# Reading side-chain changes in a minibinder for a Roseovarius DUF5666 protein

A tryptophan marks this site, sitting on a strand near leucines and a tyrosine, with charged loops close by. The target is a DUF5666 domain-containing protein from Roseovarius, possibly just one domain of it, and the binder is an 83-residue helical miniprotein. All structures and binding effects here, however plausible, were computed rather than measured.

Target: MFRGTILYFSDDGGVAHIWCAKAGNPLFRARASDFPDLWPDLRVGMVVTVVGSTGTDEAQTVVTLEIAPQDEG

Starting binder: SLFQKLLEEGREMAKAVLELEKKGYKEVAKKLRKYVSKIFKEVIKYQSRPDDPEFVERLIRKVRRYRRKFRKELEKVLKELNS

In silico complex, binder last:
Amino acid sequence: MFRGTILYFSDDGGVAHIWCAKAGNPLFRARASDFPDLWPDLRVGMVVTVVGSTGTDEAQTVVTLEIAPQDEG
Amino acid sequence: SLFQKLLEEGREMAKAVLELEKKGYKEVAKKLRKYVSKIFKEVIKYQSRPDDPEFVERLIRKVRRYRRKFRKELEKVLKELNS
Repeated sequence: MFRGTILYFSDDGGVAHIWCAKAGNPLFRARASDFPDLWPDLRVGMVVTVVGSTGTDEAQTVVTLEIAPQDEG
Repeated sequence: SLFQKLLEEGREMAKAVLELEKKGYKEVAKKLRKYVSKIFKEVIKYQSRPDDPEFVERLIRKVRRYRRKFRKELEKVLKELNS
């Protein structure tokens, strides 16, 4: 489980790119189709908590996504 | 590293945008967020060619251009709030 920041959304809005500084492979991708109820609330710059799938070679796919308290530096 | 510095700068800009949205300036925040997103899209590309100096220079120029647009728009809003 890692804390990350939403950096940007893909051009079609279907993928959120998340940076988790403490992860060995720090780039994560969350898909809108996996989180339909949460998606409208997501914003660039939000702090989120993520769990990725497997694979540390490239950006990991997010399997669990929650909005975290935004005052955690 | 340059990558980390660009990410940290982008995070600070994104934080300012979230504060504006929190204060109710949603349309301004939406416009400013577009520039932050463009910056992050460029910064992520750095990881593909970190050792190519021409690529990195072009990337930095694009980031600086979006940052200037962001700051110009933000200053306009802050001036209106203080008048």

Each mutant was built on and compared with the reference, meaning the best design up to then. Residues are the binder's unless labelled as the target's.

## Mutant 1: F3->I + L7->W + F40->Y

On helix 1, F3 lay against target W19, and L7 against target L7 and W19. On helix 2, F40 met target L7 and V44. The variant was predicted to be a far worse binder than the reference. No reliable pose emerged, perhaps because three hydrophobic contacts were reshaped at once.

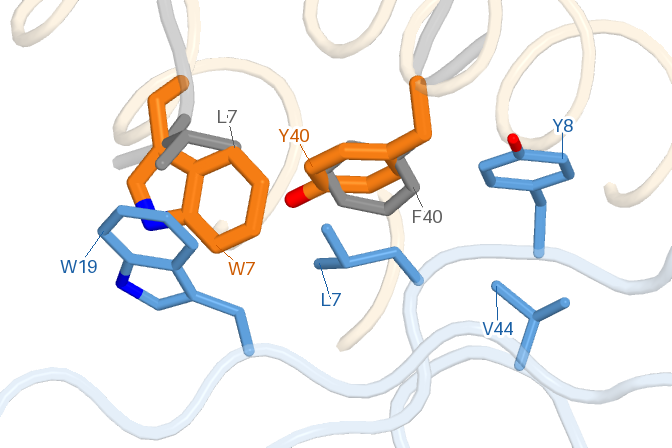
L7->W and F40->Y overlaid on the reference pose near target L7, Y8, W19 and V44, with old side chains gray, new ones orange and target residues blue. Only one of the repeated predictions is pictured each time, with dashes for its possible hydrogen bonds; the text goes by what most predictions agree on, which may be fewer bonds.

## Mutant 2: R33->W + S37->R + F40->V

Along helix 2, R33 touched target V44 and the like-charged R43, S37 grazed target L7, Y8 and V44, and F40 covered target L7 and V44. Modeling suggested a large loss of affinity. The binder found no convincing placement. Valine may have left a hollow, though the changes were not separated.

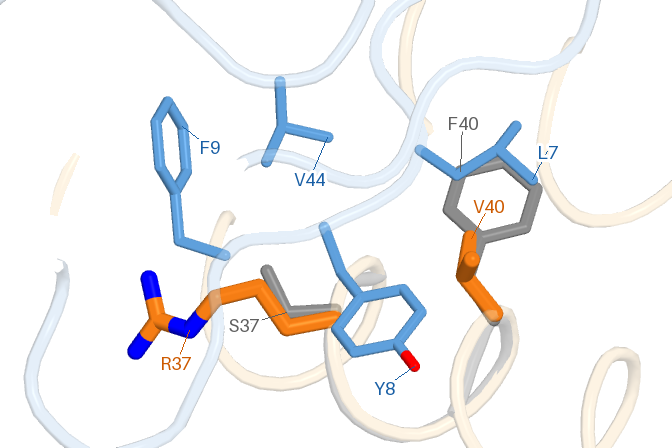
F40->V and S37->R overlaid on the reference pose near target L7, Y8 and V44.

## Mutant 3: G10->A

G10, on helix 1, had no stable target contact. Under G10->A, predicted affinity held steady. Alanine made no lasting contact either, and its usual advantage in helices brought no evident benefit.

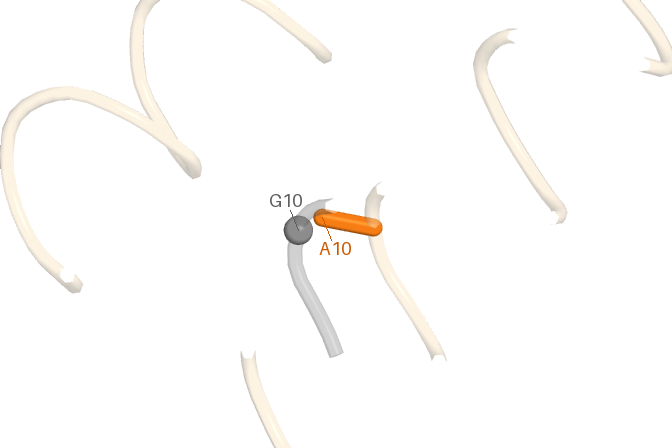
G10->A, with no target residue near enough to draw.

## Mutant 4: E19->R

E19, further along helix 1, also lacked a regular partner. The variant was predicted to bind better and became the reference. Arginine gained no stable contact, so contacts do not explain this. The target is acidic overall, and a more positive binder may have suited it.

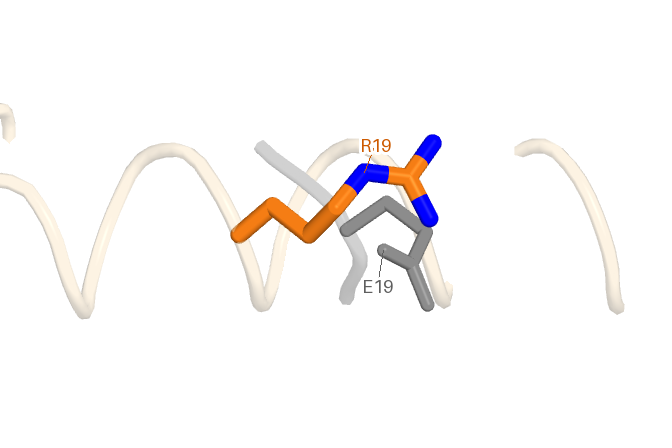
E19->R, with no target residue within drawing range.

## Mutant 5: L18->W + S37->R

L18, on helix 1, rested against target R43 and M46, while S37 only brushed the surface. Modeling suggested that the binder lost affinity. Tryptophan kept target M46 but lost R43, and arginine merely grazed target V44. New contacts elsewhere, with target G45 and Y8, evidently did not compensate.

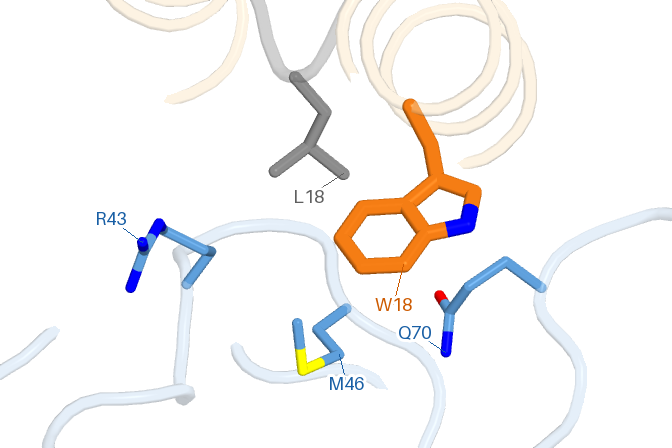
L18->W beside target R43, M46 and Q70.

## Mutant 6: K5->R + S37->R

K5, on helix 1, had no consistent partner, and S37 sat lightly by target L7, Y8 and V44. Predicted affinity fell sharply. R5 stayed unengaged, while R37 met target Y8 and formed a salt bridge with target D11. However, F3 lost target W19, R33 lost target R43 and V36 lost target V44. The new ion pair may have come at the expense of packing.

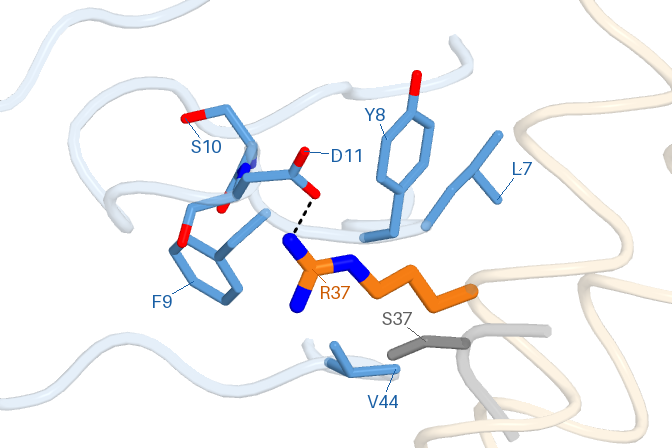
S37->R near target Y8, D11 and V44.

## Mutant 7: L18->W + I44->L

L18 touched target R43 and M46, and I44, on helix 2, touched target L7, W19 and L27. The variant was a worse predicted binder than the reference. L44 kept those partners and added target Y8, while W18 traded target R43 for Q70. Both tryptophan mutants lost that R43 contact, making the bulky indole a plausible but unproven cause.

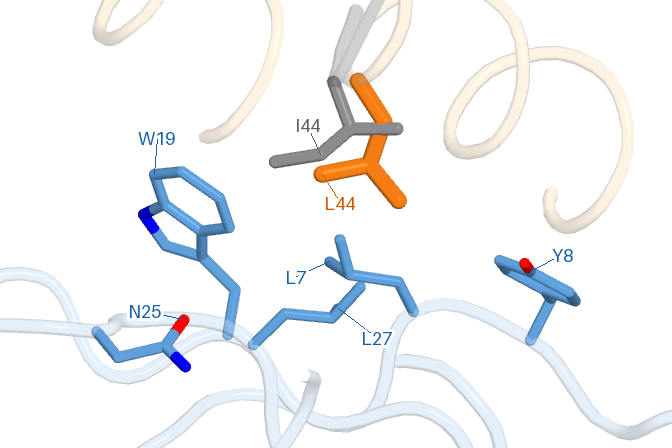
I44->L among target L7, Y8, W19 and L27.

## Mutant 8: F3->L + R11->E + F40->E

F3 contacted target W19, R11 on helix 1 contacted target T5, and F40 contacted target L7 and V44. Modeling suggested a steep loss of affinity, with no dependable pose. Burying a carboxylate against hydrocarbon is costly, so F40->E was the likeliest suspect.

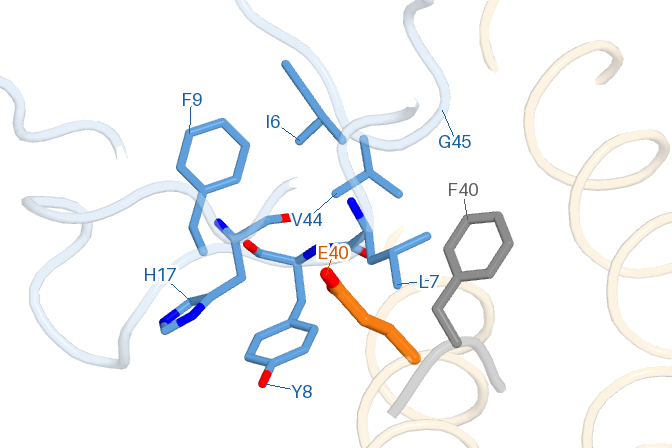
F40->E overlaid on the reference pose near target L7, Y8, H17 and V44.

## Mutant 9: L18->I + E21->D + F40->V

L18 and E21, on helix 1, both met target R43, E21 through a salt bridge, while F40 covered target L7 and V44. Predicted affinity dropped heavily, and the pose became uncertain. Aspartate keeps the charge but shortens the reach, and the two beta-branched replacements may have packed poorly.

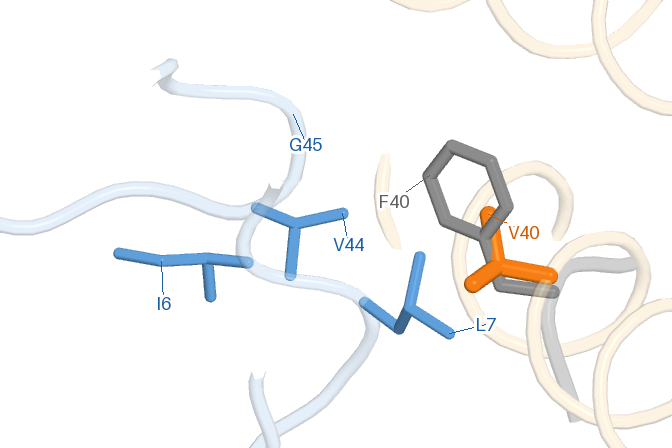
F40->V overlaid on the reference pose near target L7 and V44.

## Mutant 10: E21->L + R33->L + F40->L

E21 paired with target R43, R33 lay against target R43 and V44, and F40 against target L7 and V44. The variant was predicted to bind far worse and had no credible pose. Any relief of arginine repulsion was presumably outweighed by losing the salt bridge, the aromatic ring or both.

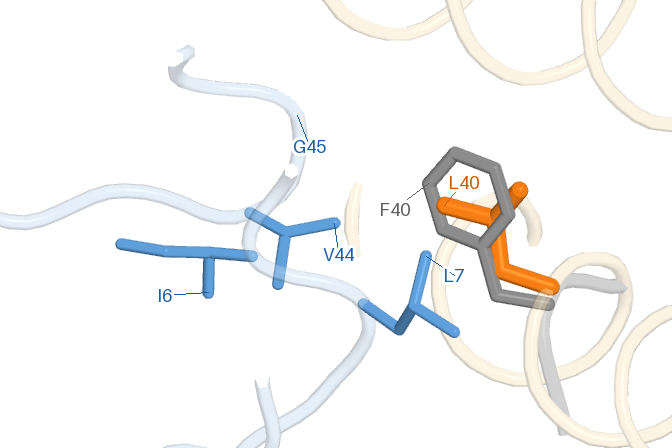
F40->L overlaid on the reference pose near target L7 and V44.

## Mutant 11: A14->T + L18->S + R33->K

A14, on helix 1, skimmed target V44 and G45. L18 and R33 flanked target R43, also touching target M46 and V44, respectively. Modeling suggested that much affinity was lost, and no pose was trustworthy. Serine offers little hydrophobic surface, and threonine may have crowded the loop.

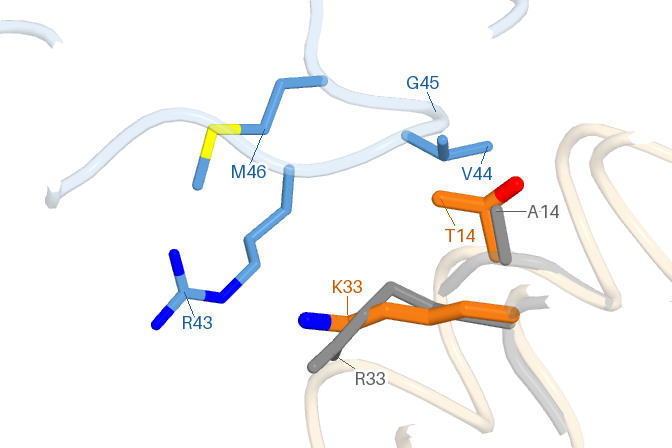
R33->K and A14->T overlaid on the reference pose near target R43, V44, G45 and M46.

## Mutant 12: K41->Y

K41, on helix 2, leaned on target Y8 and had paired with target D11 in the starting model. Under K41->Y, predicted affinity went far down. This change alone left the binder without a clear pose, suggesting that a flexible cation suited this aromatic and acidic corner better than a rigid ring.

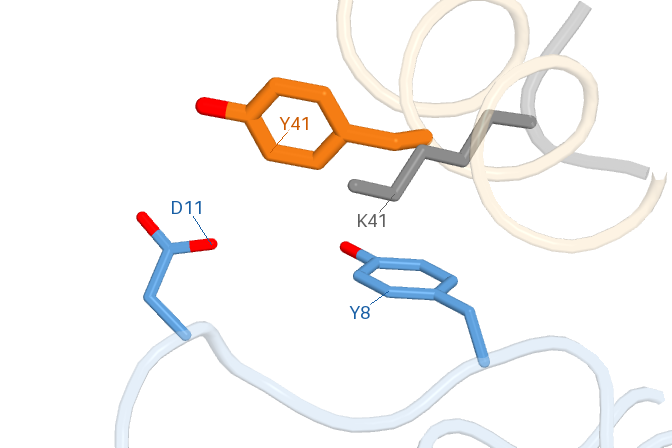
K41->Y beside target Y8 and D11.

## Mutant 13: F40->Y + K41->F + I44->W

Together, F40, K41 and I44 covered target L7, Y8, W19, L27 and V44. The variant was a much worse predicted binder, with no settled placement. Removing lysine again could have been enough, and tryptophan may have added crowding, so this said little about Y40.

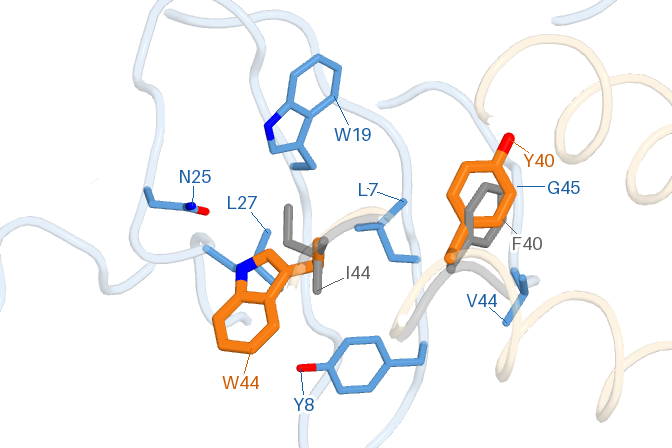
F40->Y and I44->W overlaid on the reference pose near target L7, Y8, W19 and L27.

## Mutant 14: R11->E + Q47->V

R11 lay against target T5, and Q47, on helix 2, just reached target W19. Modeling suggested that affinity was retained, and the reference stayed unchanged. The pose shifted: E11 hydrogen-bonded to target T5 and touched W19, while V47 had no lasting contact. E8 replaced F3 against target W19, so gains and losses may have cancelled.

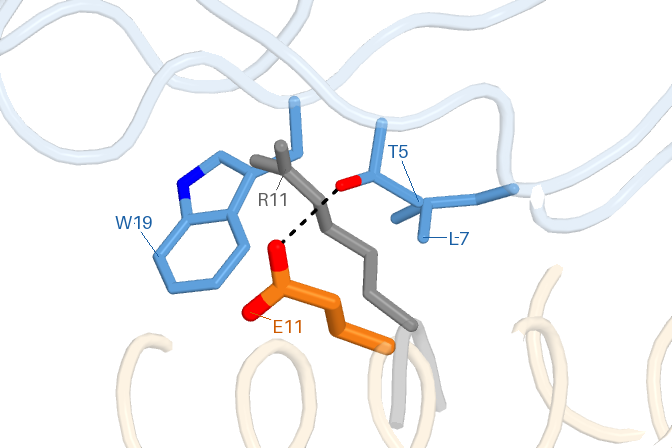
R11->E near target T5, L7 and W19, with the old binder overlaid on the new pose.

## Mutant 15: E21->R

E21 packed against target R43 and formed a salt bridge with it. Under E21->R, predicted affinity plunged and no reliable pose remained. Turning attraction into repulsion was the likely reason, and this single change gave the clearest evidence for that ion pair.

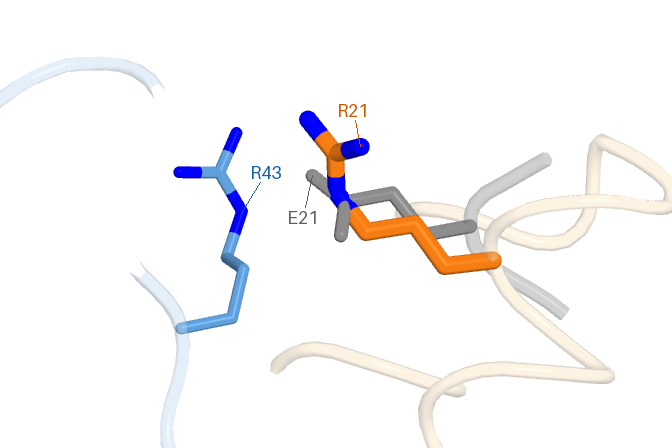
E21->R next to target R43.

## Mutant 16: F3->K + G10->A

F3 rested on target W19, and G10 had no regular partner. The variant was predicted to bind better and became the reference.

The binder shifted, with K3 hydrogen-bonding to the backbone of target N25 and A10 brushing target L7. E8 and R11 now met target W19, and binder L7 reached target L27. R33 left target R43, and V36 left target V44. Since G10->A had been neutral earlier, lysine probably drove the gain, perhaps by favoring a pose with less arginine repulsion, though alanine may have helped.

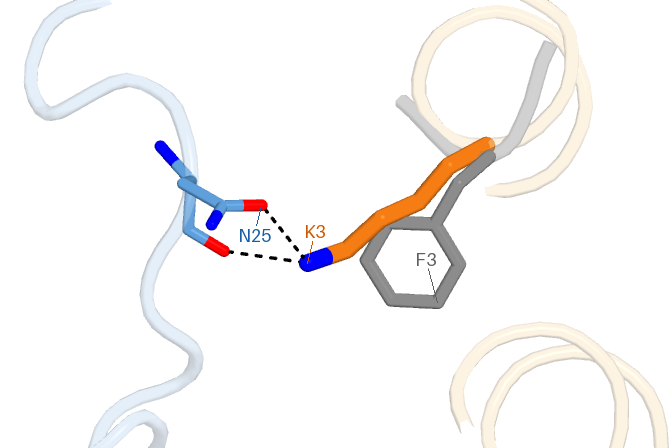
F3->K beside target N25, with the old binder overlaid on the new pose.

## Mutant 17: R19->S + E21->M

R19 had no steady partner, while E21 still paired with target R43. Modeling suggested a major loss of affinity, with no well-defined pose. Methionine cannot form that salt bridge, and serine removed an arginine that had helped earlier, so both could have contributed.

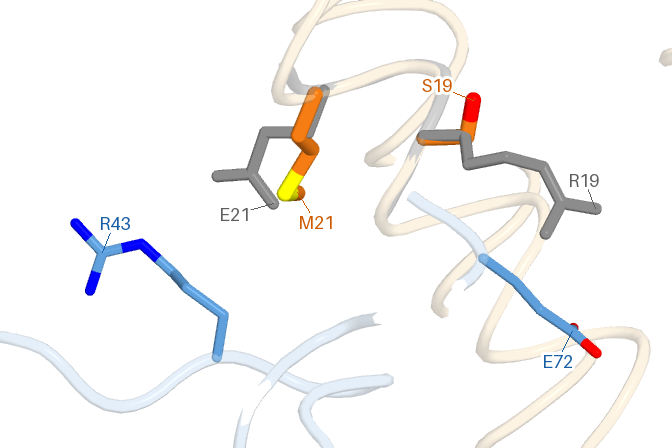
E21->M and R19->S overlaid on the reference pose near target R43 and E72.

## Mutant 18: R11->E + F40->Y + P53->R

In the reference, R11 touched target T5 and W19, and F40 now sat among target L7, Y8, H17 and L27. P53, on helix 3, had no stable contact. Predicted affinity went up, and this mutant became the reference.

Y40 kept the packing and added a hydrogen bond to target H17, while E11 added one to target T5. R53 stayed unengaged. K15 gained target T5 and a salt bridge with target D71, and R19 reached target G73. No change could be credited alone. Unlike mutants 1 and 13, this one introduced tyrosine into the shifted pose with L7, K41 and I44 intact, which may explain the difference.

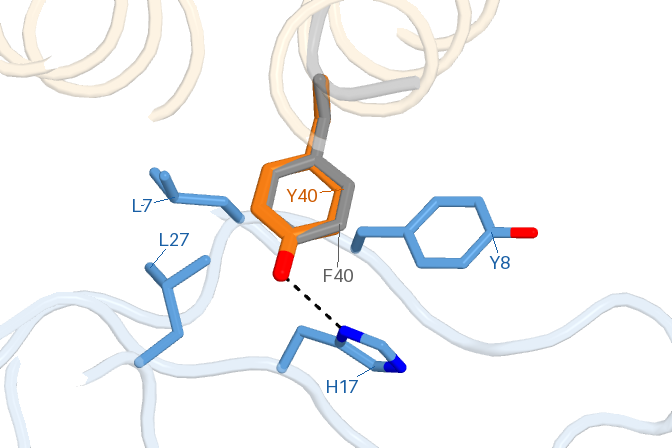
F40->Y among target L7, Y8, H17 and L27.

## Mutant 19: L18->Y

L18 lay across target R43, G45 and M46. The variant was predicted to bind about as well as the reference and was not carried forward. Tyrosine kept these contacts and added target Q70. Unlike tryptophan earlier, it held on to target R43, which may be why it was tolerated.

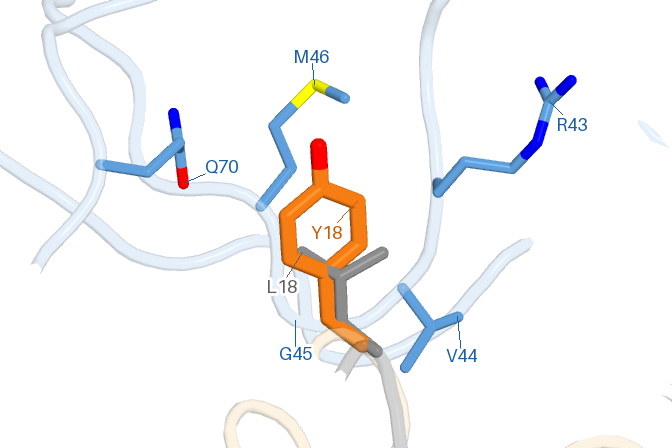
L18->Y near target R43, G45, M46 and Q70.

## What this target wants from a binder

Mutant 18 was the best overall, carrying F3->K + G10->A + R11->E + E19->R + F40->Y + P53->R. It had a confidently modelled interface and was predicted to bind far better than the start.

Final binder: SLKQKLLEEAEEMAKAVLRLEKKGYKEVAKKLRKYVSKIYKEVIKYQSRPDDREFVERLIRKVRRYRRKFRKELEKVLKELNS

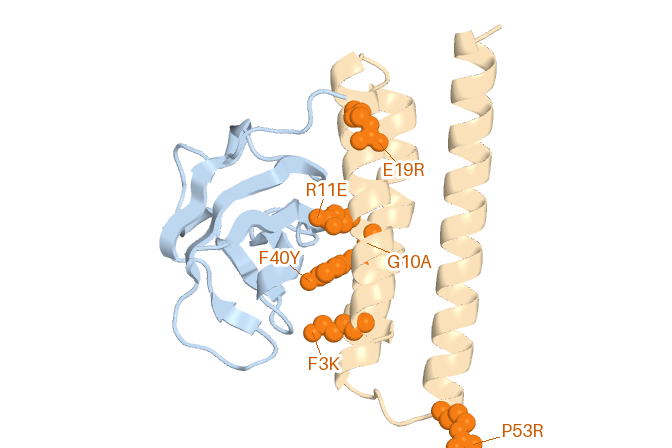
The final complex, with the target pale blue, the binder pale orange and side chains that differ from the start as orange spheres.

The predictions favored a hydrophobic center, with binder L7 against target W19 and L27 and an aromatic at position 40 against target L7 and Y8. In the final pose, tyrosine there also hydrogen-bonded to target H17. Position 18 suited leucine or tyrosine over target R43 and M46.

Around that center, the models favored glutamate at 21 for target R43 and lysine at 41 for target Y8 and D11, both supported by single changes. Arginine at 19 also helped on its own, for less clear reasons. Lysine at 3 for target N25 and glutamate at 11 for target T5 were favored only in combinations.

The predictions argued against replacing E21 or putting an aromatic at 41. Mutants with a nonaromatic residue at 40, tryptophan at 18 or arginine at 37 also fared poorly, though always alongside other changes.